The surface we are looking at belongs to a DUF2726 domain-containing protein from Shewanella. It is a largely hydrophobic patch, with helices on one side and the exposed edge of a strand on the other, and our binder, a nanobody, covers both.

Here is the target: MGVNIKLNPEKIANKPVGFFNKLNSIAKGKYNILYGTTMDNIVDIDKTDKPEDAHKHLQHCHLDYVVVDDNSAVKLVITDPQHNTPENNEFIDHSLAEVGIKVIHLAKNQQCDESLIRNSLAA

And here is the starting nanobody: EVQLVESGGGLVQAGGFLRLSCELRGSISGITINAWFRQAPGKEREFVAGMGSDPYYAEFVKGRFTISRDNAKSTVYLQMSSLKPEDTAIYFCARIEFTQFGGGLLITFYWGRGTQVTVSS

Residues are numbered sequentially, without an antibody scheme. The nanobody's Ile33, Phe47, Tyr56 and Ile96 gather around the target's Phe20, while its CDR3 loop pairs with the strand from Asn32 to Tyr35. Every structure and every effect on binding here comes from computation, not experiment.

Round one makes two mutations, Y56D and L106A. Tyr56, in CDR2, rests on the target's Phe20, and Leu106, in CDR3, on its Leu34. For this binder, the pair is predicted to hinder binding severely. No reliable pose emerges. A charge beside a phenyl ring and a shortened leucine could each cost hydrophobic contact.

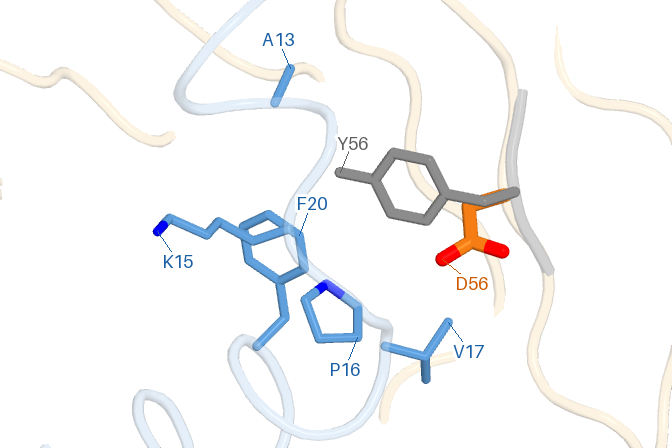
Y56D on the earlier pose near target Val17 and Phe20, with the old side chain gray, the new one orange and target residues blue. Dashes in these pictures mark polar contacts in a single prediction; the discussion ignores those that don't recur across predictions.

Round two tries I31L, S53H and I107P. Ile31, in CDR1, touches the target's Leu7 and Pro9, and Ser53 hydrogen-bonds to its Glu10. Ile107 lies against target Leu23 and Tyr35, pairing backbones with target Ile33. The variant is predicted to be far less able to bind. Its placement is uncertain, but proline is a natural suspect, since it lacks the amide hydrogen used in strand pairing.

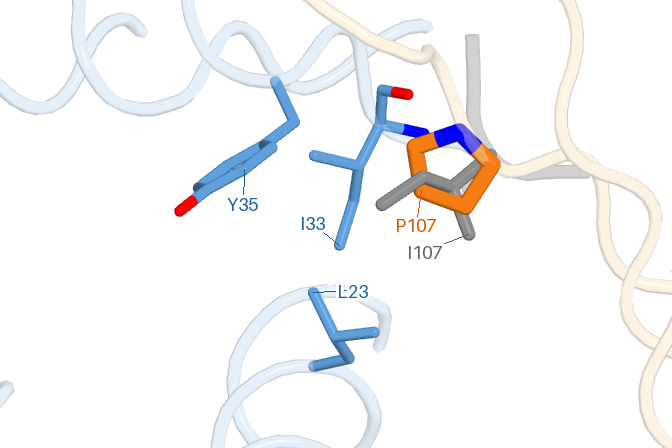
I107P on the earlier pose, with target Leu23, Ile33 and Tyr35.

Next come Y56F, Y57F and L106N. Tyr56 and Leu106 cover the target's Phe20 and Leu34, and Tyr57 grazes its Val17. If these go ahead, the starting design is expected to remain much the better binder. The modelled nanobody relocates, putting Phe56 on target His94, with Phe57 just reaching Glu90 and Asn106 just reaching Asp44. Losing a hydrophobic partner for Leu34 may have undermined the original pose.

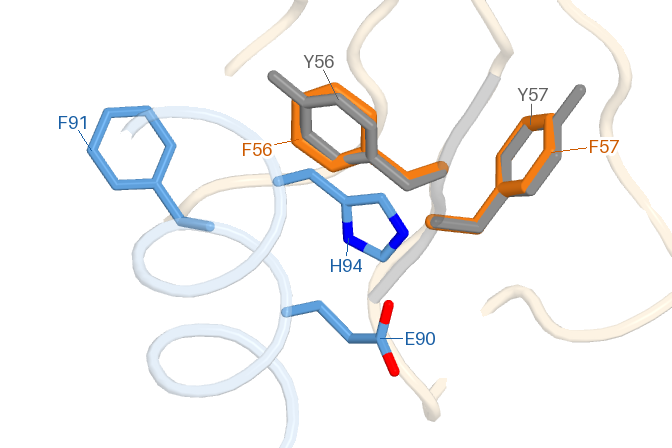
Y56F and Y57F near target Glu90, Phe91 and His94, with the old binder laid onto the new pose.

Round four stays within CDR3, with F98G and G104S. Phe98 contacts the target's Ile12, and Gly104 brushes its Tyr35 and Gly36. Predicted binding places this variant far below the starting design. There is no dependable structure, though removing the whole side chain at 98 plausibly leaves a hollow over Ile12.

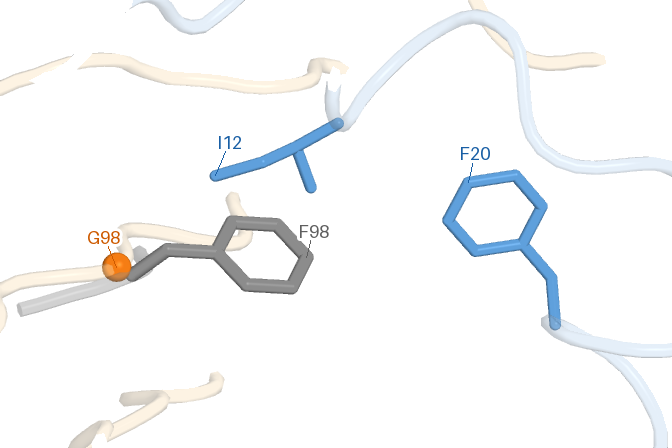
F98G on the earlier pose, with target Ile12 and Phe20.

Round five combines I107G and T108S, where Ile107 meets the target's Leu23, Ile33 and Tyr35, and Thr108 its Asn32. These mutations are predicted to hinder binding greatly, and the complex cannot be modelled with confidence. Both remove beta-branched residues, which favor an extended strand, and glycine also gives up the hydrophobic packing.

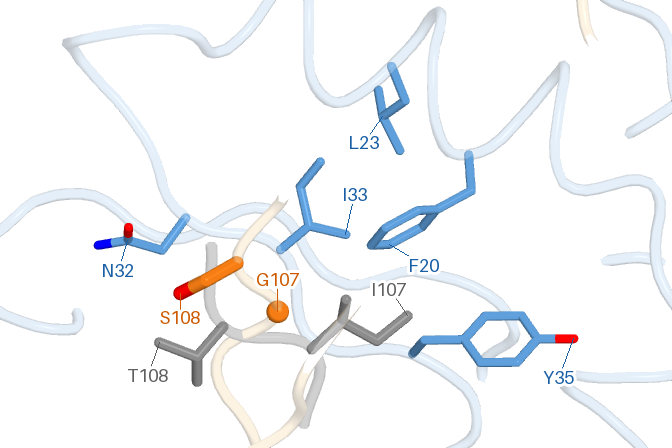
I107G and T108S, with target Leu23, Asn32, Ile33 and Tyr35.

In round six we have Y57G and I96F. Tyr57 skims the target's Val17, and Ile96, at the base of CDR3, presses on its Phe20. The computed result is a nanobody far less able to bind, with no settled pose. The space beside Phe20 may not suit a second ring, or CDR2 may need its tyrosine for support.

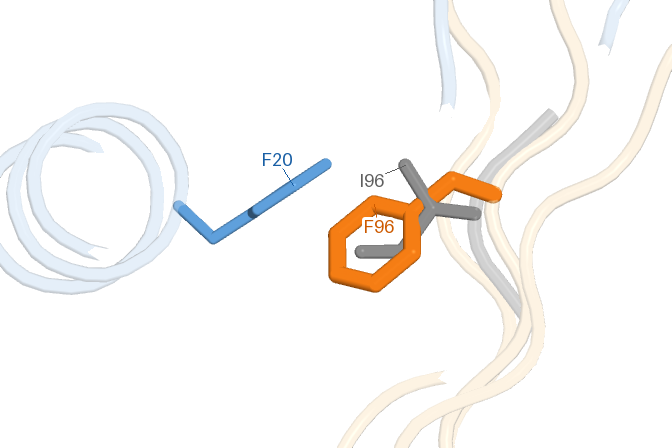
I96F on the earlier pose, with target Phe20.

Round seven brings I31L, L105Y and F109N. Ile31 sits by the target's Leu7 and Pro9, and Leu105 pairs backbones with its Tyr35. Phe109 covers target Leu23 and Ala27 and makes a backbone hydrogen bond to Asn32. Against this variant, the starting design is expected to stay far ahead. No trustworthy pose appears; one possible cost is trading a phenyl ring for a small polar amide over hydrophobic residues.

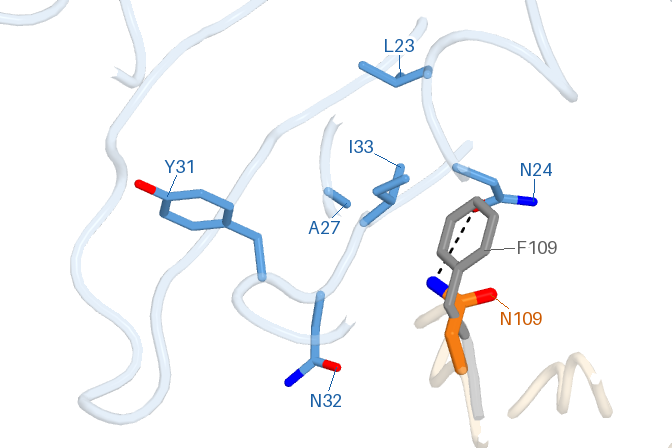
F109N, with target Leu23, Asn24, Ala27 and Asn32.

Round eight introduces I33R, Y57E and F98L. The binder's Ile33 nestles among target Ile12, Ala13 and Phe20, Tyr57 is at the edge of Val17, and Phe98 also touches Ile12. The prediction puts this variant well below the best design so far, without a credible pose. Burying arginine among those nonpolar residues is likely to be costly, though the other mutations may contribute.

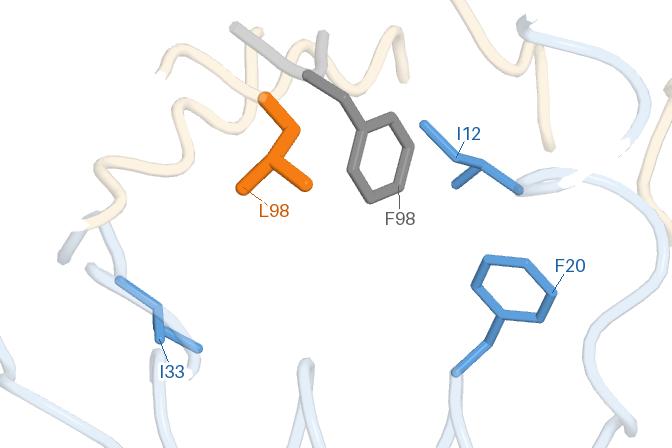
F98L on the earlier pose, with target Ile12, Phe20 and Ile33.

Round nine pairs F98G with L106F, changing the residues that lie on the target's Ile12 and Leu34. The predicted effect is a large loss of binding, and the nanobody's position is again unresolved. Both variants with glycine at 98 fare this way, which suggests a side chain is needed there, though neither isolates it.

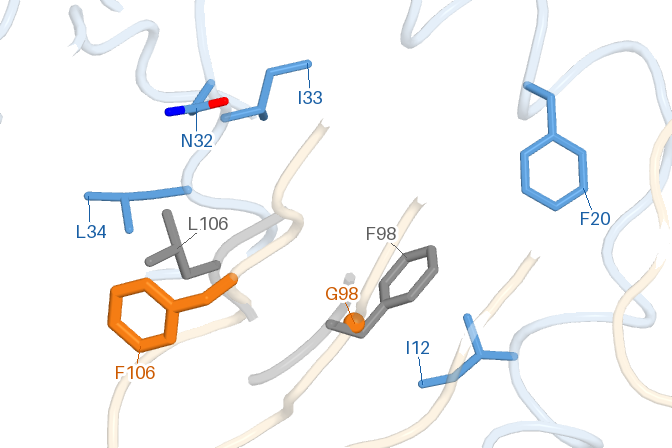
L106F and F98G on the earlier pose, with target Ile12, Phe20 and Leu34.

Round ten tests S53Y, Y56L and G102H. Ser53 bonds to the target's Glu10, Tyr56 lies on its Phe20, and the Gly102 backbone bonds to its Thr37 and Asn41. The nanobody is predicted to be about as able to bind as before, so we keep the starting design. Tyr53 leans on Glu10 without the hydrogen bond, and His102 keeps only the bond to Asn41. Leu56 spreads across target Pro16, Val17 and Phe20, so added packing may offset the lost bonds.

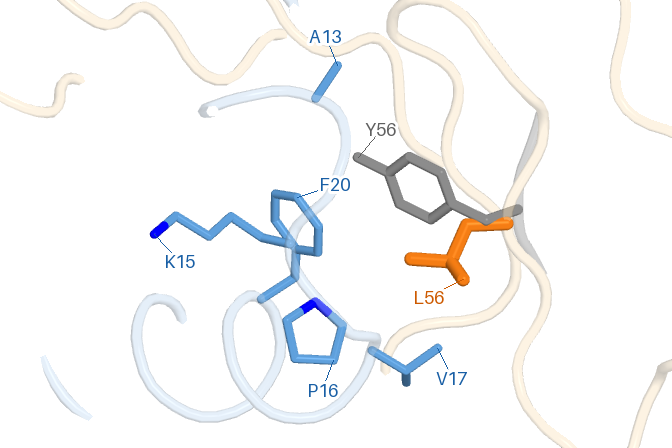
Y56L, with target Pro16, Val17 and Phe20.

Round eleven takes Y56F with T108K, at the positions facing the target's Phe20 and Asn32. With these, the best design so far is predicted to be outperformed, and we carry both forward. Phe56 and Lys108 keep the same partners, and Phe109 loses its backbone bond to Asn32, so the contacts do not explain the gain. Dropping a hydroxyl may suit the nonpolar surroundings of Phe20. Y56F also appeared in round three, which suggests its companions caused the trouble there.

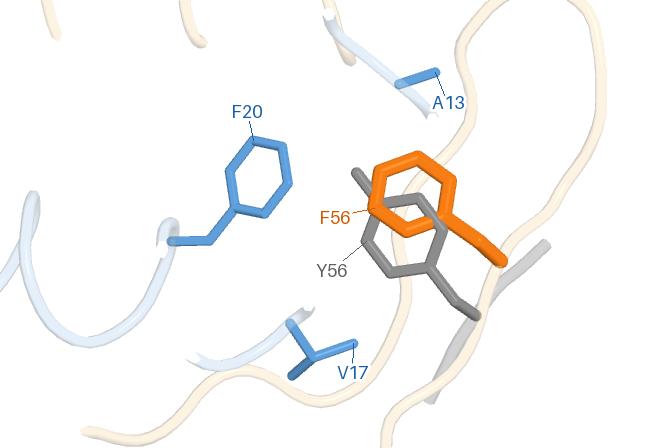
Y56F, with target Ala13, Val17 and Phe20.

On this new background, round twelve makes Y57S, G102Q and G104S. The old residues touch the target only lightly: Tyr57 at Val17, Gly102 at Asn41, and Gly104 at Tyr35 and Gly36. Computed binding falls below that of the best design so far. Yet Gln102 makes a backbone bond to Asn41, Ser104 packs against target Leu34 and bonds to Thr37, and Leu105 settles onto Tyr35, while Ser57 still grazes Val17. The cost may lie within the nanobody, perhaps in loop shapes that rely on glycine or on Tyr57.

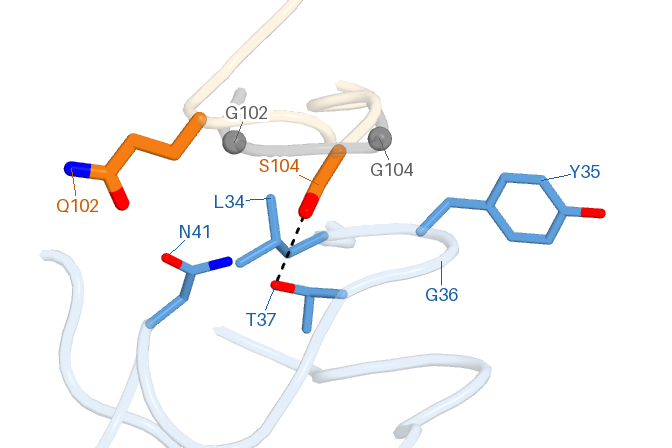
G104S and G102Q, with target Leu34, Thr37 and Asn41.

Round thirteen applies I96F and L106Y to the partners of the target's Phe20 and Leu34. For this binder, the pair is expected to hinder binding badly. The model moves to another site, with Phe96 on target Phe91 and Tyr106 on target Asp44. The larger rings may simply not fit the original interface.

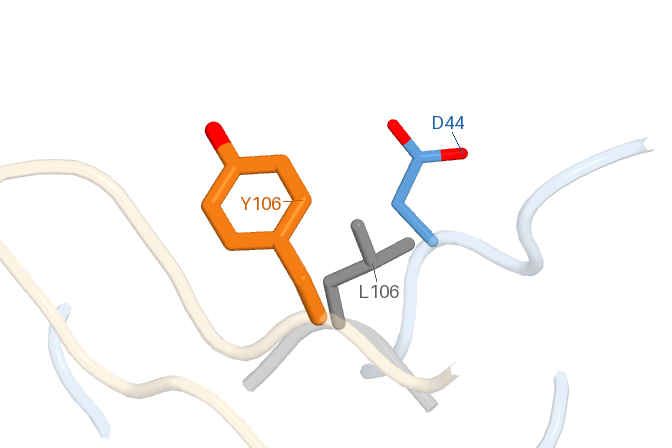
L106Y near target Asp44, with the old binder laid onto the new pose.

Round fourteen is I96M with F98L. In the best design so far, Ile96 and Phe98 both contact the target's Phe20. The variant is predicted to be much less able to bind, and no firm pose is found. Both replacements are hydrophobic, so shape probably matters here as well.

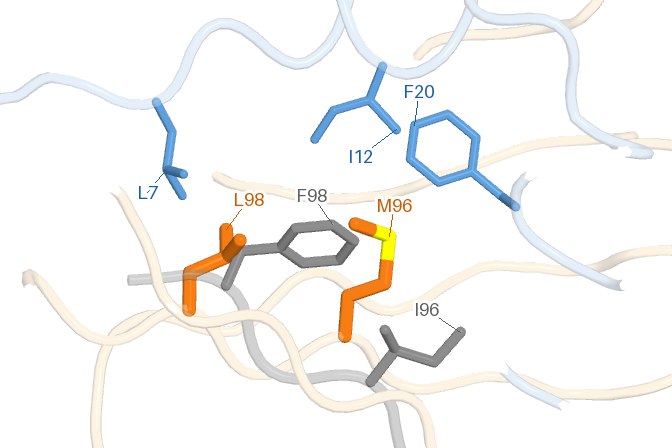
F98L and I96M, with target Leu7, Ile12 and Phe20.

Round fifteen offers A58V and F101Q. Ala58 just reaches the target's Val17, and Phe101 rests on its Leu34. If these go ahead, the best design so far is expected to be roughly matched, and it keeps its place. Val58 packs against Val17 and Leu105 against target Tyr35, while Gln101 nearly lets go of Leu34. Gains and losses may cancel.

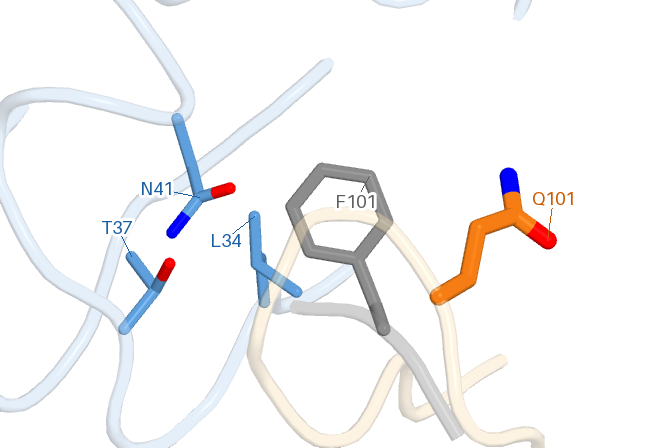
F101Q, with target Leu34, Thr37 and Asn41.

Round sixteen combines I33L, S53R and F101Y. The binder's Ile33 touches target Phe20, Ser53 now has no consistent partner, and Phe101 lies on Leu34. The prediction places this variant below the best design so far. Leu33 meets Ala13 and Phe20, Tyr101 stays on Leu34, and Leu105 gains Tyr35. Arg53 only brushes target Glu10, forming no salt bridge. These contacts offer no clear reason for the decline.

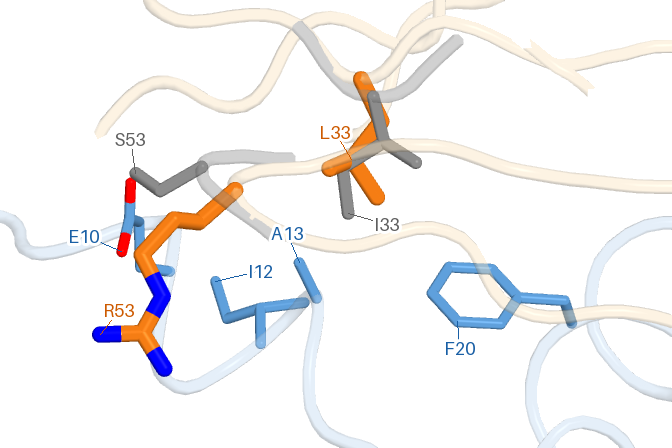
I33L and S53R, with target Glu10, Ala13 and Phe20.

Round seventeen tries F98L and F109W. Phe98 is against the target's Phe20, and Phe109 spans its Leu23, Asn24 and Ala27. Together, the mutations are predicted to hinder binding sharply. The pose shifts, with Leu98 on target Pro9 and Ile12. Trp109 keeps Leu23 and regains the backbone bond to Asn32, but loses Asn24 and Ala27, and the binder's Glu44 loses its salt bridge to target Arg118. Tryptophan may be too bulky to seat properly.

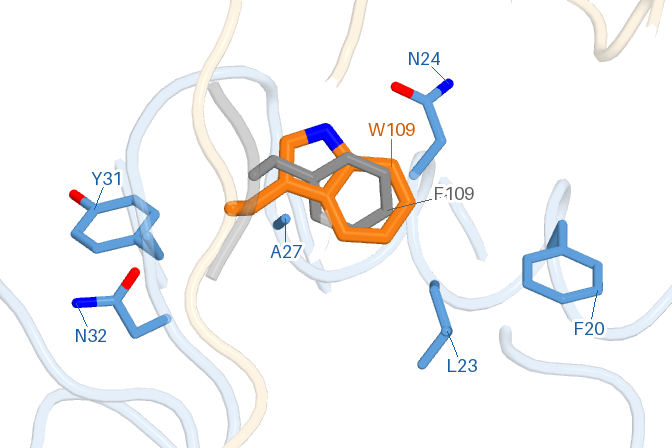
F109W, with target Leu23, Asn24, Ala27 and Asn32.

Round eighteen makes I31Y, F98I and G103S. Ile31 touches the target's Leu7, Phe98 its Phe20, and Gly103 skims its Gly36 and Asn41. This variant is predicted to be better able to bind, and we keep all three mutations. Tyr31 lies on target Pro9 and Glu10, Ile98 on Pro9 and Ile12, and Ser103 pairs backbones with Leu7. The unchanged Gln100 now packs against target Lys6 and Pro9 and bonds to the Leu7 backbone. The likely benefit is a wider grip on the target's N-terminal segment. Leu98 reached the same partners in round seventeen, so those contacts alone cannot explain it.

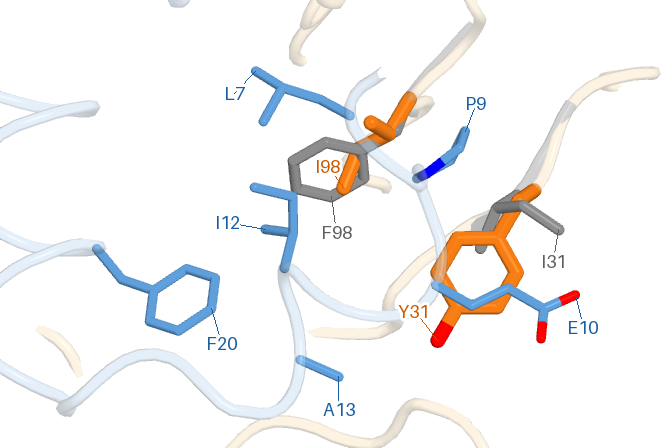
F98I and I31Y, with target Leu7, Pro9, Glu10, Ile12 and Phe20.

That is the best design overall, carrying I31Y, Y56F, F98I, G103S and T108K. It has a confidently modelled interface and is predicted to bind far better than the starting nanobody.

Here is its sequence: EVQLVESGGGLVQAGGFLRLSCELRGSISGYTINAWFRQAPGKEREFVAGMGSDPFYAEFVKGRFTISRDNAKSTVYLQMSSLKPEDTAIYFCARIEITQFGSGLLIKFYWGRGTQVTVSS

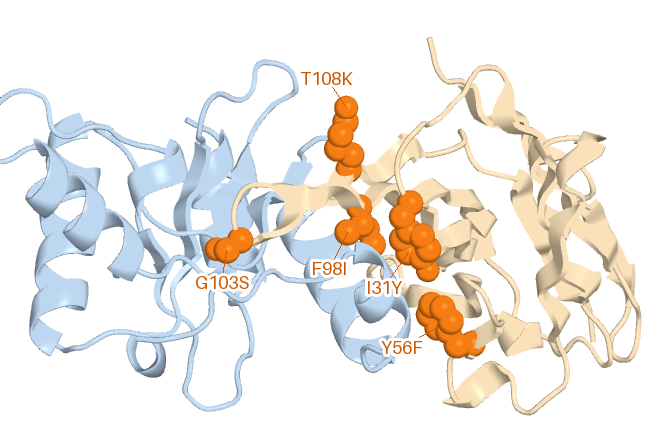
The final complex, with the target pale blue, the binder pale orange and side chains that differ from the start as orange spheres.

So what does this target want? The predictions favor a close hydrophobic fit around its Phe20, supplied by the binder's Ile33, Phe47, Phe56 and Ile96, with leucine a plausible alternative at 56. They favor a CDR3 strand whose Leu105 and Ile107 pair backbones with target Tyr35 and Ile33, with Leu106 over Leu34 and Phe109 over Leu23 and Ala27. They also favor reaching the target's Lys6 to Ile12 through Tyr31, Ile98, Gln100 and Ser103. Binder positions 53, 101, 102 and 108 look more forgiving.

The predictions argue against charge beside Phe20, glycine or leucine at binder position 98, and replacing Ile96, Leu106, Ile107 or Phe109. Every variant altering Tyr57 also falls behind, despite that residue's slight contact. Because mutations always came in groups, these remain inferences. One opportunity is untested: the binder's Glu44 ends up near the like charge of target Glu114, where a neutral side chain might sit more comfortably.